Engineer: The target is an Immunity protein 63 domain-containing protein from Pseudomonadota, possibly just one domain of it.

Target sequence: MTKIVQAVNAMISNPDKIKSVVPNGQEFFFIYKDKYKWSILKNEQEDYLLFYYAESMDLDEIINLSNSNWQHLNFIKYAVSEIRTREAAESFSELYTVVSEKAYGIDEMFKDIIADMDEDLPF

Starting design, a 67-residue minibinder: NEEKRKKLKSFKKQVLEMMAKSKDPEFMMMAMDALQMIDKAKPNKEDVDKVEKFVFFLKVQLSKEQQ

Backbone model:
Amino acid sequence: MTKIVQAVNAMISNPDKIKSVVPNGQEFFFIYKDKYKWSILKNEQEDYLLFYYAESMDLDEIINLSNSNWQHLNFIKYAVSEIRTREAAESFSELYTVVSEKAYGIDEMFKDIIADMDEDLPF
Amino acid sequence: NEEKRKKLKSFKKQVLEMMAKSKDPEFMMMAMDALQMIDKAKPNKEDVDKVEKFVFFLKVQLSKEQQ
């Protein structure tokens, strides 16, 4: 229980290790440290759901599983509504923000614009 | 377990509602598989989580049908 919140906080603190972000509906799939496959979503009840995939297949293969193969997908679900701590709510919400901003290129846009400060912007 | 039984009933309702919106026979086959999974599901975390994930999958498939 507490280990998942620690892991989420570590991922938030190391955003450059969050890669291969792919949106699929309202769900964001990503890889941490080129190894650990995850997805995160916010559902209609405003609950944050984080999924860990214990699979050898790539994210693209997981996303494109046929309906019969979805029944056999190995994953573990973590939900803020099940953990019921303020820490989990804050950490999962922040991870969702970090991952979603990467999916839409917002992180890259900010990095590019902020780099202009080294060049003494006119304004 | 009463909470988990309520979740399963809610997921079943969602699957039925999606079936009413779809015109795709392949979606209907997937939705029928989901209904069977829900009927066999026990009110425990593992089974409910698998149902929940499959319902999210169906929502994505339905949205693609609208494109």

What is the site like?

Analyst: It spans strands and neighboring helices. The target's strands offer hydrophobic and aromatic side chains, including Leu41, Phe51, Tyr53 and Phe75, alongside charged Glu27 and Lys77. Its helices add Asn67, Trp70, Gln71 and Glu82. The binder meets these mostly with helix 3 and partly with helix 2. Every structure and outcome here is computed rather than measured.

Engineer: Each design mutates the binder's incumbent, the best so far. After Glu52Ala and Lys53Arg, does binding go down?

Analyst: Yes, predicted binding drops sharply. In helix 3, Glu52 forms a salt bridge with the target's Lys77. Lys53 pairs with the target's Glu27, hydrogen-bonds to its Tyr53 and lies against its aromatic rings. Alanine gives up a charge while arginine keeps one, but the variant has no reliable placement, so the blame can't be divided.

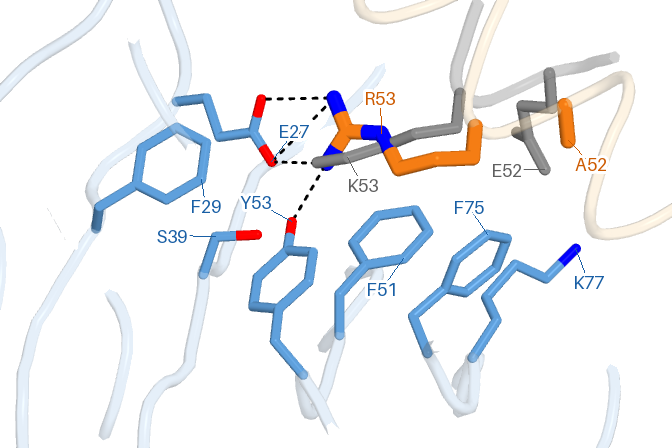
Lys53Arg and Glu52Ala near the target's Glu27, Tyr53 and Lys77, with old side chains gray, new ones orange and target residues blue. Here and below, any dashes link polar atoms that lie close in one sampled model; a bond that most other predictions lack is treated as absent in the text.

Engineer: Determine whether binding rises after Lys53Thr and Phe54Leu.

Analyst: No, it is predicted to fall steeply, with no dependable binding position. Threonine lacks the length and charge that let Lys53 cross the target's rings to Glu27. Leucine also removes the ring that Phe54 rests against the target's Asn67 and Trp70. Either loss could matter.

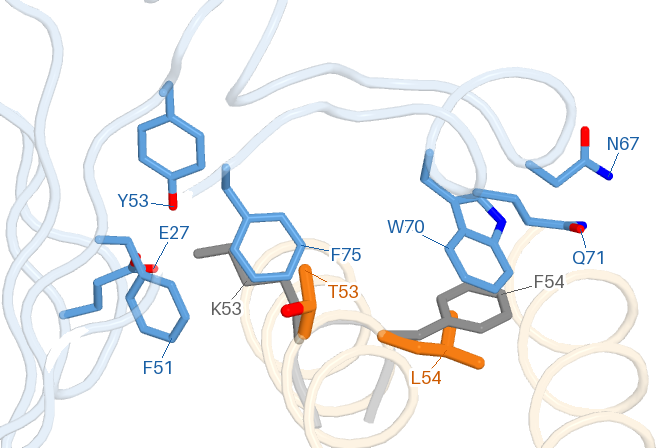
Lys53Thr and Phe54Leu beside the target's Glu27, Tyr53, Asn67 and Trp70.

Engineer: Would Lys50Asp with Lys53Ile be a step backward?

Analyst: Yes, modelled binding worsens greatly, and the docking is uncertain. Lys50, in helix 3, lies against the target's Phe75, where a short acid is probably a poor substitute. Isoleucine could suit the aromatic surface under position 53, but cannot make lysine's salt bridge or hydrogen bond.

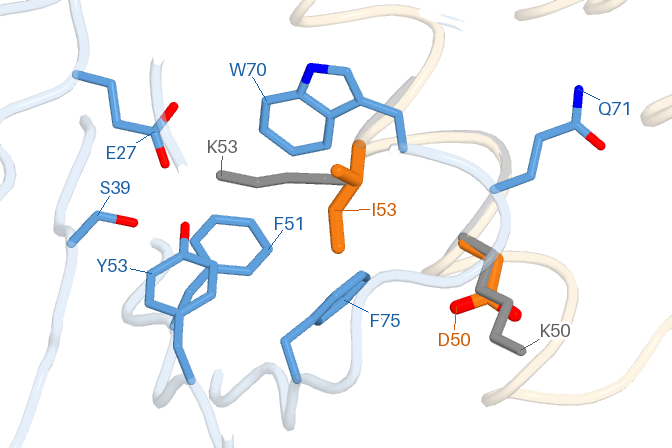
Lys53Ile and Lys50Asp, overlaid on the earlier design's pose, near the target's Glu27, Tyr53 and Phe75.

Engineer: Tell me whether Lys7Gln and Glu52Arg affect binding.

Analyst: They seem to: predicted binding weakens drastically, and no convincing complex emerges. Lys7, in helix 1, sits near the target's Lys77, so glutamine should ease a repulsion. But arginine at 52 would turn a salt bridge with that same lysine into a meeting of like charges, which I suspect outweighs any relief.

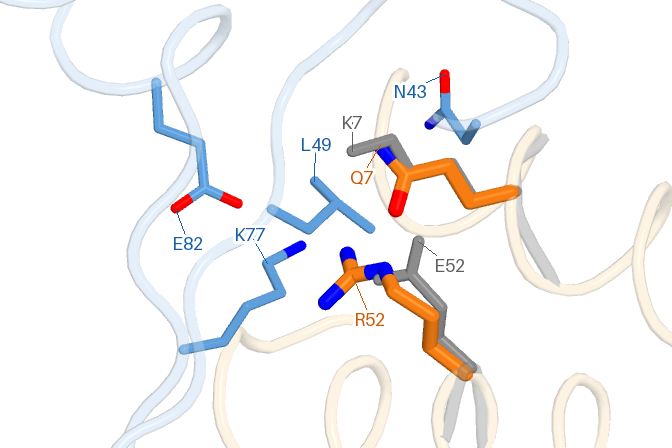
Glu52Arg and Lys7Gln, overlaid on the earlier design's pose, near the target's Lys77 and Glu82.

Engineer: With Met30His, Met37Thr, Asp49Leu and Phe57Val, does binding go down?

Analyst: Yes, far down in the prediction, with no trustworthy arrangement. The helix 2 methionines, Met30 and Met37, touch the target's Asn67 and Gln71 respectively. In helix 3, Asp49 lies against the target's Phe75 and pairs with its Lys77, while Phe57 covers its Asn67 and Trp70. The mutations remove a charge and shorten hydrophobic side chains together, so no single cause stands out.

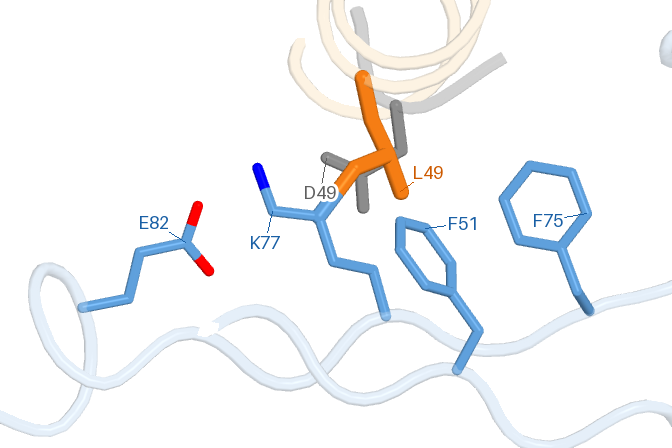
Asp49Leu beside the target's Phe75, Lys77 and Glu82.

Engineer: Determine whether binding rises after Met29Gln and Asp33Gly.

Analyst: Yes, predicted binding rises, and this design becomes the incumbent. Both positions are in helix 2. Glutamine only grazes the target's Asn67, as methionine does. Glycine gives up Asp33's hydrogen bond to Asn67, and the binder's Phe57 loses touch with that residue too. The contacts don't explain the gain.

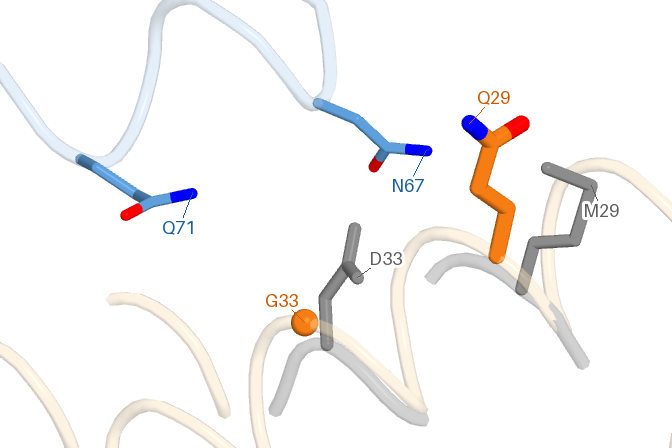
Asp33Gly and Met29Gln near the target's Asn67 and Gln71.

Engineer: Would Glu26Gln, Met30Arg, Lys45Arg and Asp49Glu be a step backward?

Analyst: Yes, a long one in the model. Position 26 makes no lasting contact either way, and Arg30 only brushes the target's Asn67. Lys45, in helix 3, hydrogen-bonds to the backbone of the target's Lys77 and pairs with its Glu82, but arginine does neither. Glu49 keeps its packing and loses the salt bridge to Lys77, while the binder's Phe56 leaves the target's Leu49. Keeping the charges seems insufficient here when the geometry changes.

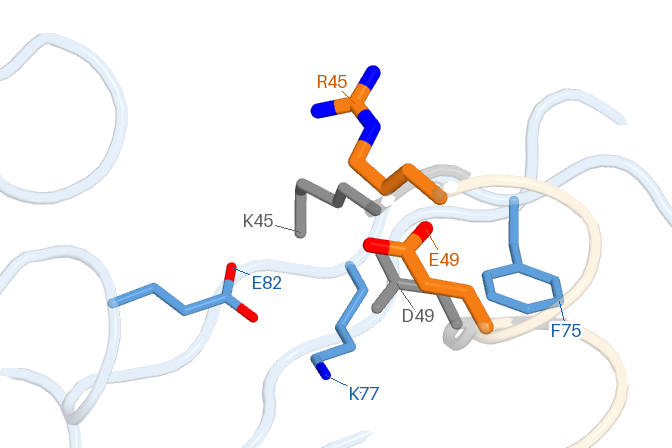
Asp49Glu and Lys45Arg beside the target's Phe75, Lys77 and Glu82.

Engineer: Tell me whether Asp49Pro and Phe54Leu affect binding.

Analyst: They appear to: computed binding is much weaker, and the binder's position is unresolved. Proline cannot pair with the target's Lys77 and tends to disrupt a helix. Leucine again takes away the ring that meets the target's Trp70. Both are plausible causes.

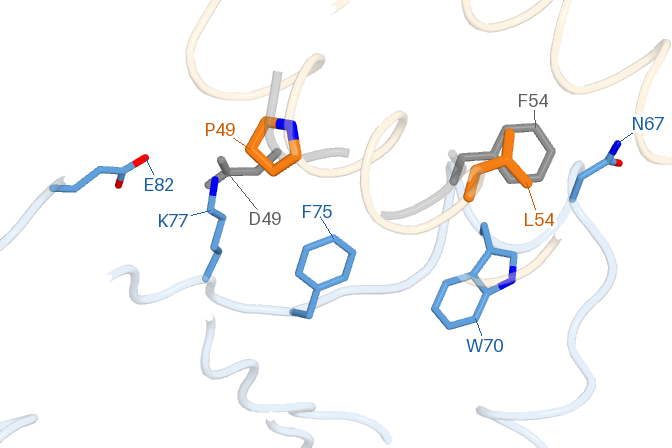
Asp49Pro and Phe54Leu near the target's Trp70, Phe75 and Lys77.

Engineer: After Glu2Lys and Phe56Leu, does binding go down?

Analyst: No, it is predicted to go up instead, making this the incumbent. Position 2, in helix 1, has no persistent contact before or after. In helix 3, Phe56 touches the target's Leu41 and Leu49, whereas leucine touches Leu41 and Phe51. The binder's Lys59 also gains a salt bridge to the target's Glu44, and its Lys45 no longer crowds the charge of the target's Lys77. The smaller hydrophobe may seat the helix better, though its effect isn't isolated.

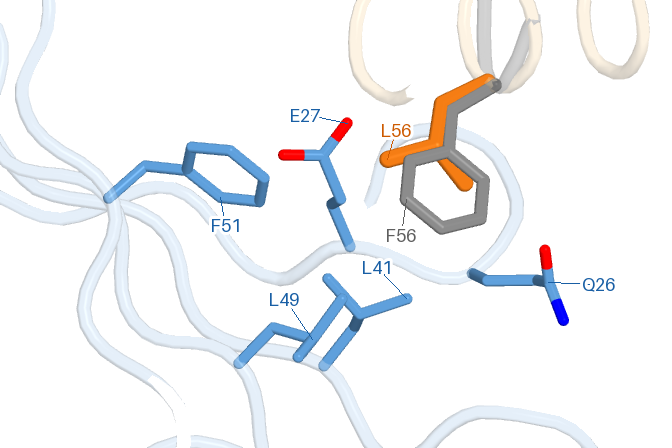
Phe56Leu among the target's Leu41, Leu49 and Phe51.

Engineer: Determine whether binding rises after Gly33Asp and Ser63Ala.

Analyst: No, predicted binding stays about flat, so the incumbent stands. Aspartate restores the hydrogen bond to the target's Asn67, while position 63, in helix 3, remains out of steady contact. That bond appears to be worth little.

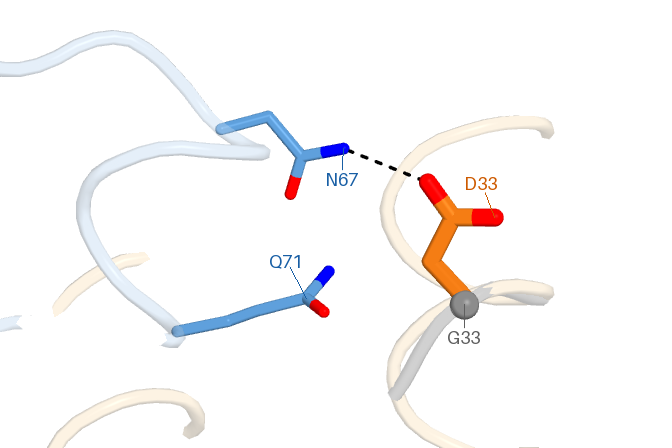
Gly33Asp near the target's Asn67 and Gln71.

Engineer: Would Leu56Glu with Val60Ile be a step backward?

Analyst: Yes, modelled binding worsens. Glu56 still touches the target's Leu41 but loses its Phe51, and the binder's Asp49 slips off the target's Phe75. Ile60, further along helix 3, meets the target's Asn24 as valine does. New hydrogen bonds, from the binder's Lys50 to the target's Gln71 backbone and from Lys64 to Asn24, don't compensate. A charge on this hydrophobic patch is the likelier problem.

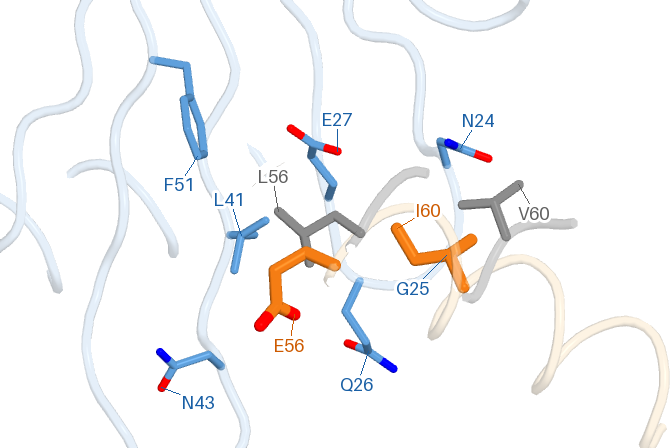
Leu56Glu and Val60Ile near the target's Asn24, Leu41 and Phe51.

Engineer: Tell me whether Asp49Tyr, Lys50Ser, Lys53Val and Lys59Thr affect binding.

Analyst: They seem to: predicted binding weakens severely, leaving no credible pose. Lys50 only skims the target's Phe75 in the incumbent, but Asp49, Lys53 and Lys59 pair with the target's Lys77, Glu27 and Glu44 respectively. Neutral replacements can't form those salt bridges, which probably explains much of the loss.

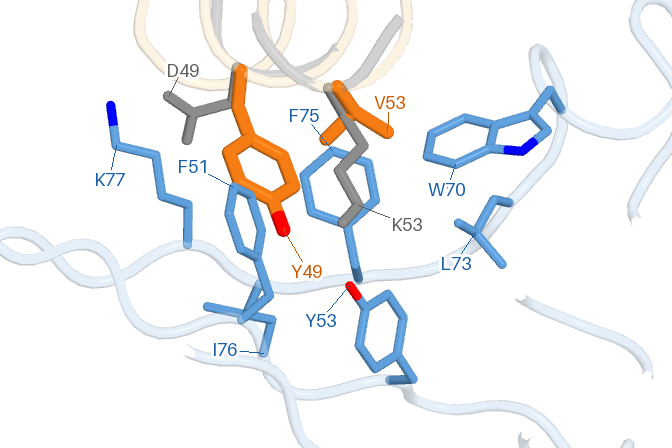
Lys53Val and Asp49Tyr, overlaid on the earlier design's pose, near the target's Tyr53, Phe75 and Lys77.

Engineer: After Glu52Arg and Phe57Leu, does binding go down?

Analyst: Yes, the prediction falls a long way, and the placement is again unreliable. Arginine would face the target's Lys77 with a like charge, and leucine removes the ring lying on its Trp70. Every design that drops Glu52 fares badly in prediction, though always with another mutation alongside.

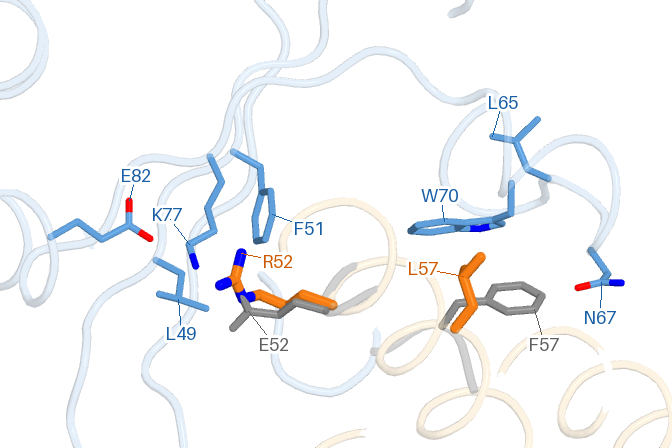
Phe57Leu and Glu52Arg, overlaid on the earlier design's pose, near the target's Trp70 and Lys77.

Engineer: Determine whether binding rises after Lys45Gln and Lys53Arg.

Analyst: No, it is predicted to fall. Arg53 keeps the salt bridge to the target's Glu27, the hydrogen bond to its Tyr53 and most of the aromatic packing. Gln45 loses the bond to the backbone of the target's Lys77 and offers its Glu82 only a hydrogen bond in place of a salt bridge. That points toward position 45.

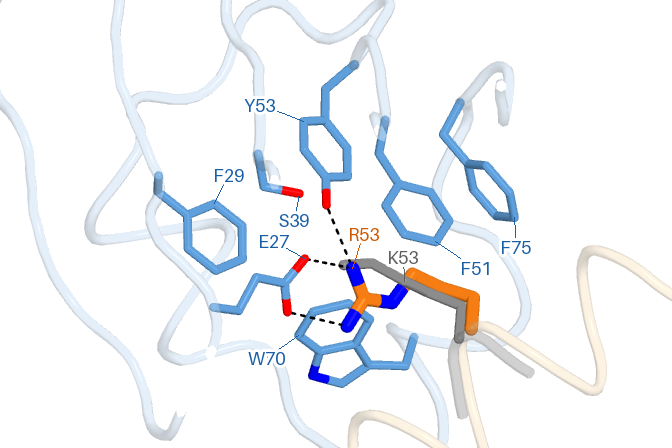
Lys53Arg among the target's Glu27, Phe51, Tyr53, Trp70 and Phe75.

Engineer: Would Lys9Asp, Gly33Asp, Lys53Arg and Val60Thr be a step backward?

Analyst: No, a predicted step forward, and this becomes the incumbent. Position 9, in helix 1, still has no steady contact, and Asp33 just grazes the target's Gln71. Arg53 again holds the target's Glu27 and lies among its rings. Thr60 touches the target's Gly25 as well as Asn24, the binder's Lys64 hydrogen-bonds to Asn24, and its Phe54 reaches the target's Gln71. No mutation can claim the credit alone. Arginine can evidently fit at 53, so its earlier losses may stem from the accompanying mutations.

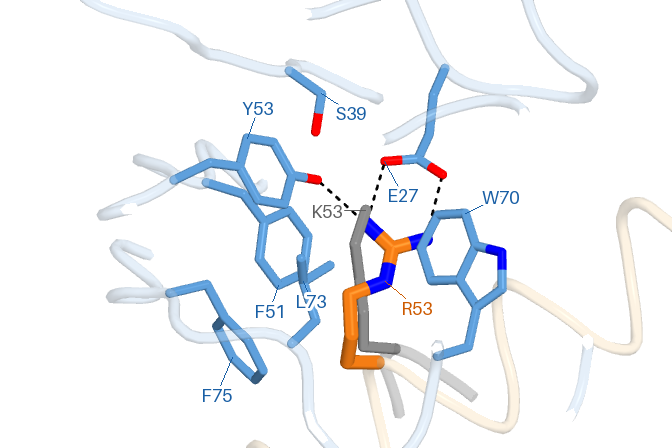
Lys53Arg beside the target's Glu27, Phe51, Tyr53, Trp70 and Phe75.

Engineer: Tell me whether Met30Tyr, Asp49Gln, Leu56Phe and Phe57Met affect binding.

Analyst: They seem to: computed binding is far weaker, with no well-defined complex. Tyrosine adds bulk beside the target's Asn67, glutamine removes the charge facing its Lys77, and methionine replaces the ring on its Trp70. Phenylalanine at 56 is compatible with the starting interface, so I suspect the other mutations more.

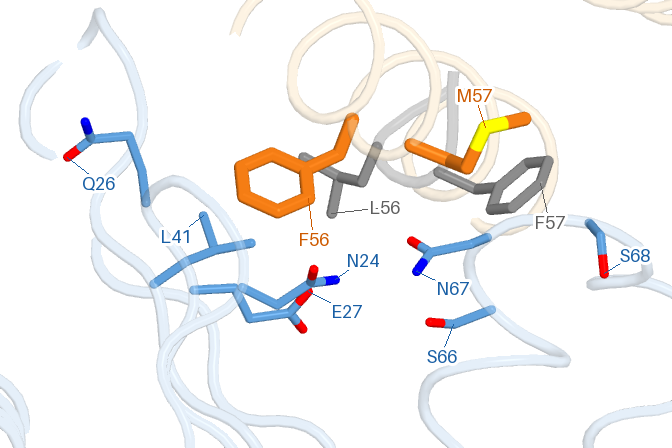
Leu56Phe and Phe57Met near the target's Leu41 and Asn67.

Engineer: Which design comes out best overall?

Analyst: The one from the Lys9Asp, Gly33Asp, Lys53Arg and Val60Thr step. It also carries Met29Gln, Glu2Lys and Phe56Leu, with position 33 back at its original aspartate. Its predicted binding is far better than the start's, and its interface is modelled with confidence. That interface includes salt bridges from the binder's Glu3 and Lys7 to the target's Arg84 and Glu82 respectively.

Final sequence: NKEKRKKLDSFKKQVLEMMAKSKDPEFMQMAMDALQMIDKAKPNKEDVDKVERFVLFLKTQLSKEQQ

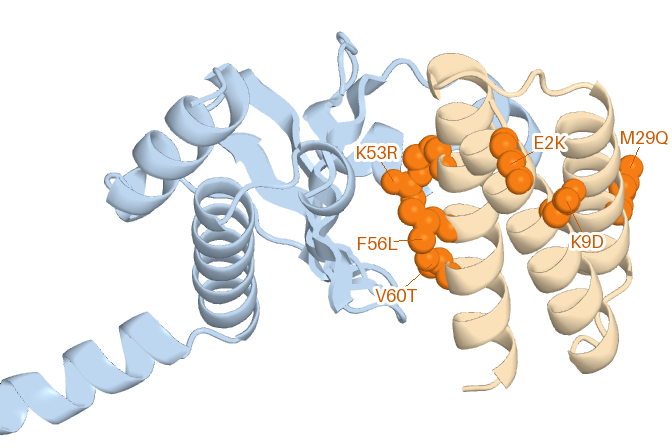
The whole final complex, with the target pale blue, the binder pale orange and side chains that differ from the start as orange spheres.

Engineer: What does this target want from a binder?

Analyst: The predictions favor an interface carried by helix 3, although mutations come in groups, so each preference is an inference. Position 53 needs a long cation, lysine or arginine, to cross the target's aromatic patch and reach its Glu27. The binder's Asp49 and Glu52 suit the target's Lys77, and its Lys45 suits that residue's backbone and the nearby Glu82.

The predictions also favor phenylalanines at 54 and 57 against the target's Trp70, and leucine at 56 against its Leu41 and Phe51. At the edge, the binder's Lys59 pairs with the target's Glu44, while Thr60 and Lys64 meet its Asn24. Position 33 tolerates glycine or aspartate.

They argue against short neutral residues at 53, a positive charge at 52, an acid at 56 and losing the rings at 54 or 57. At 45 and 49, even replacements that keep the charge look risky.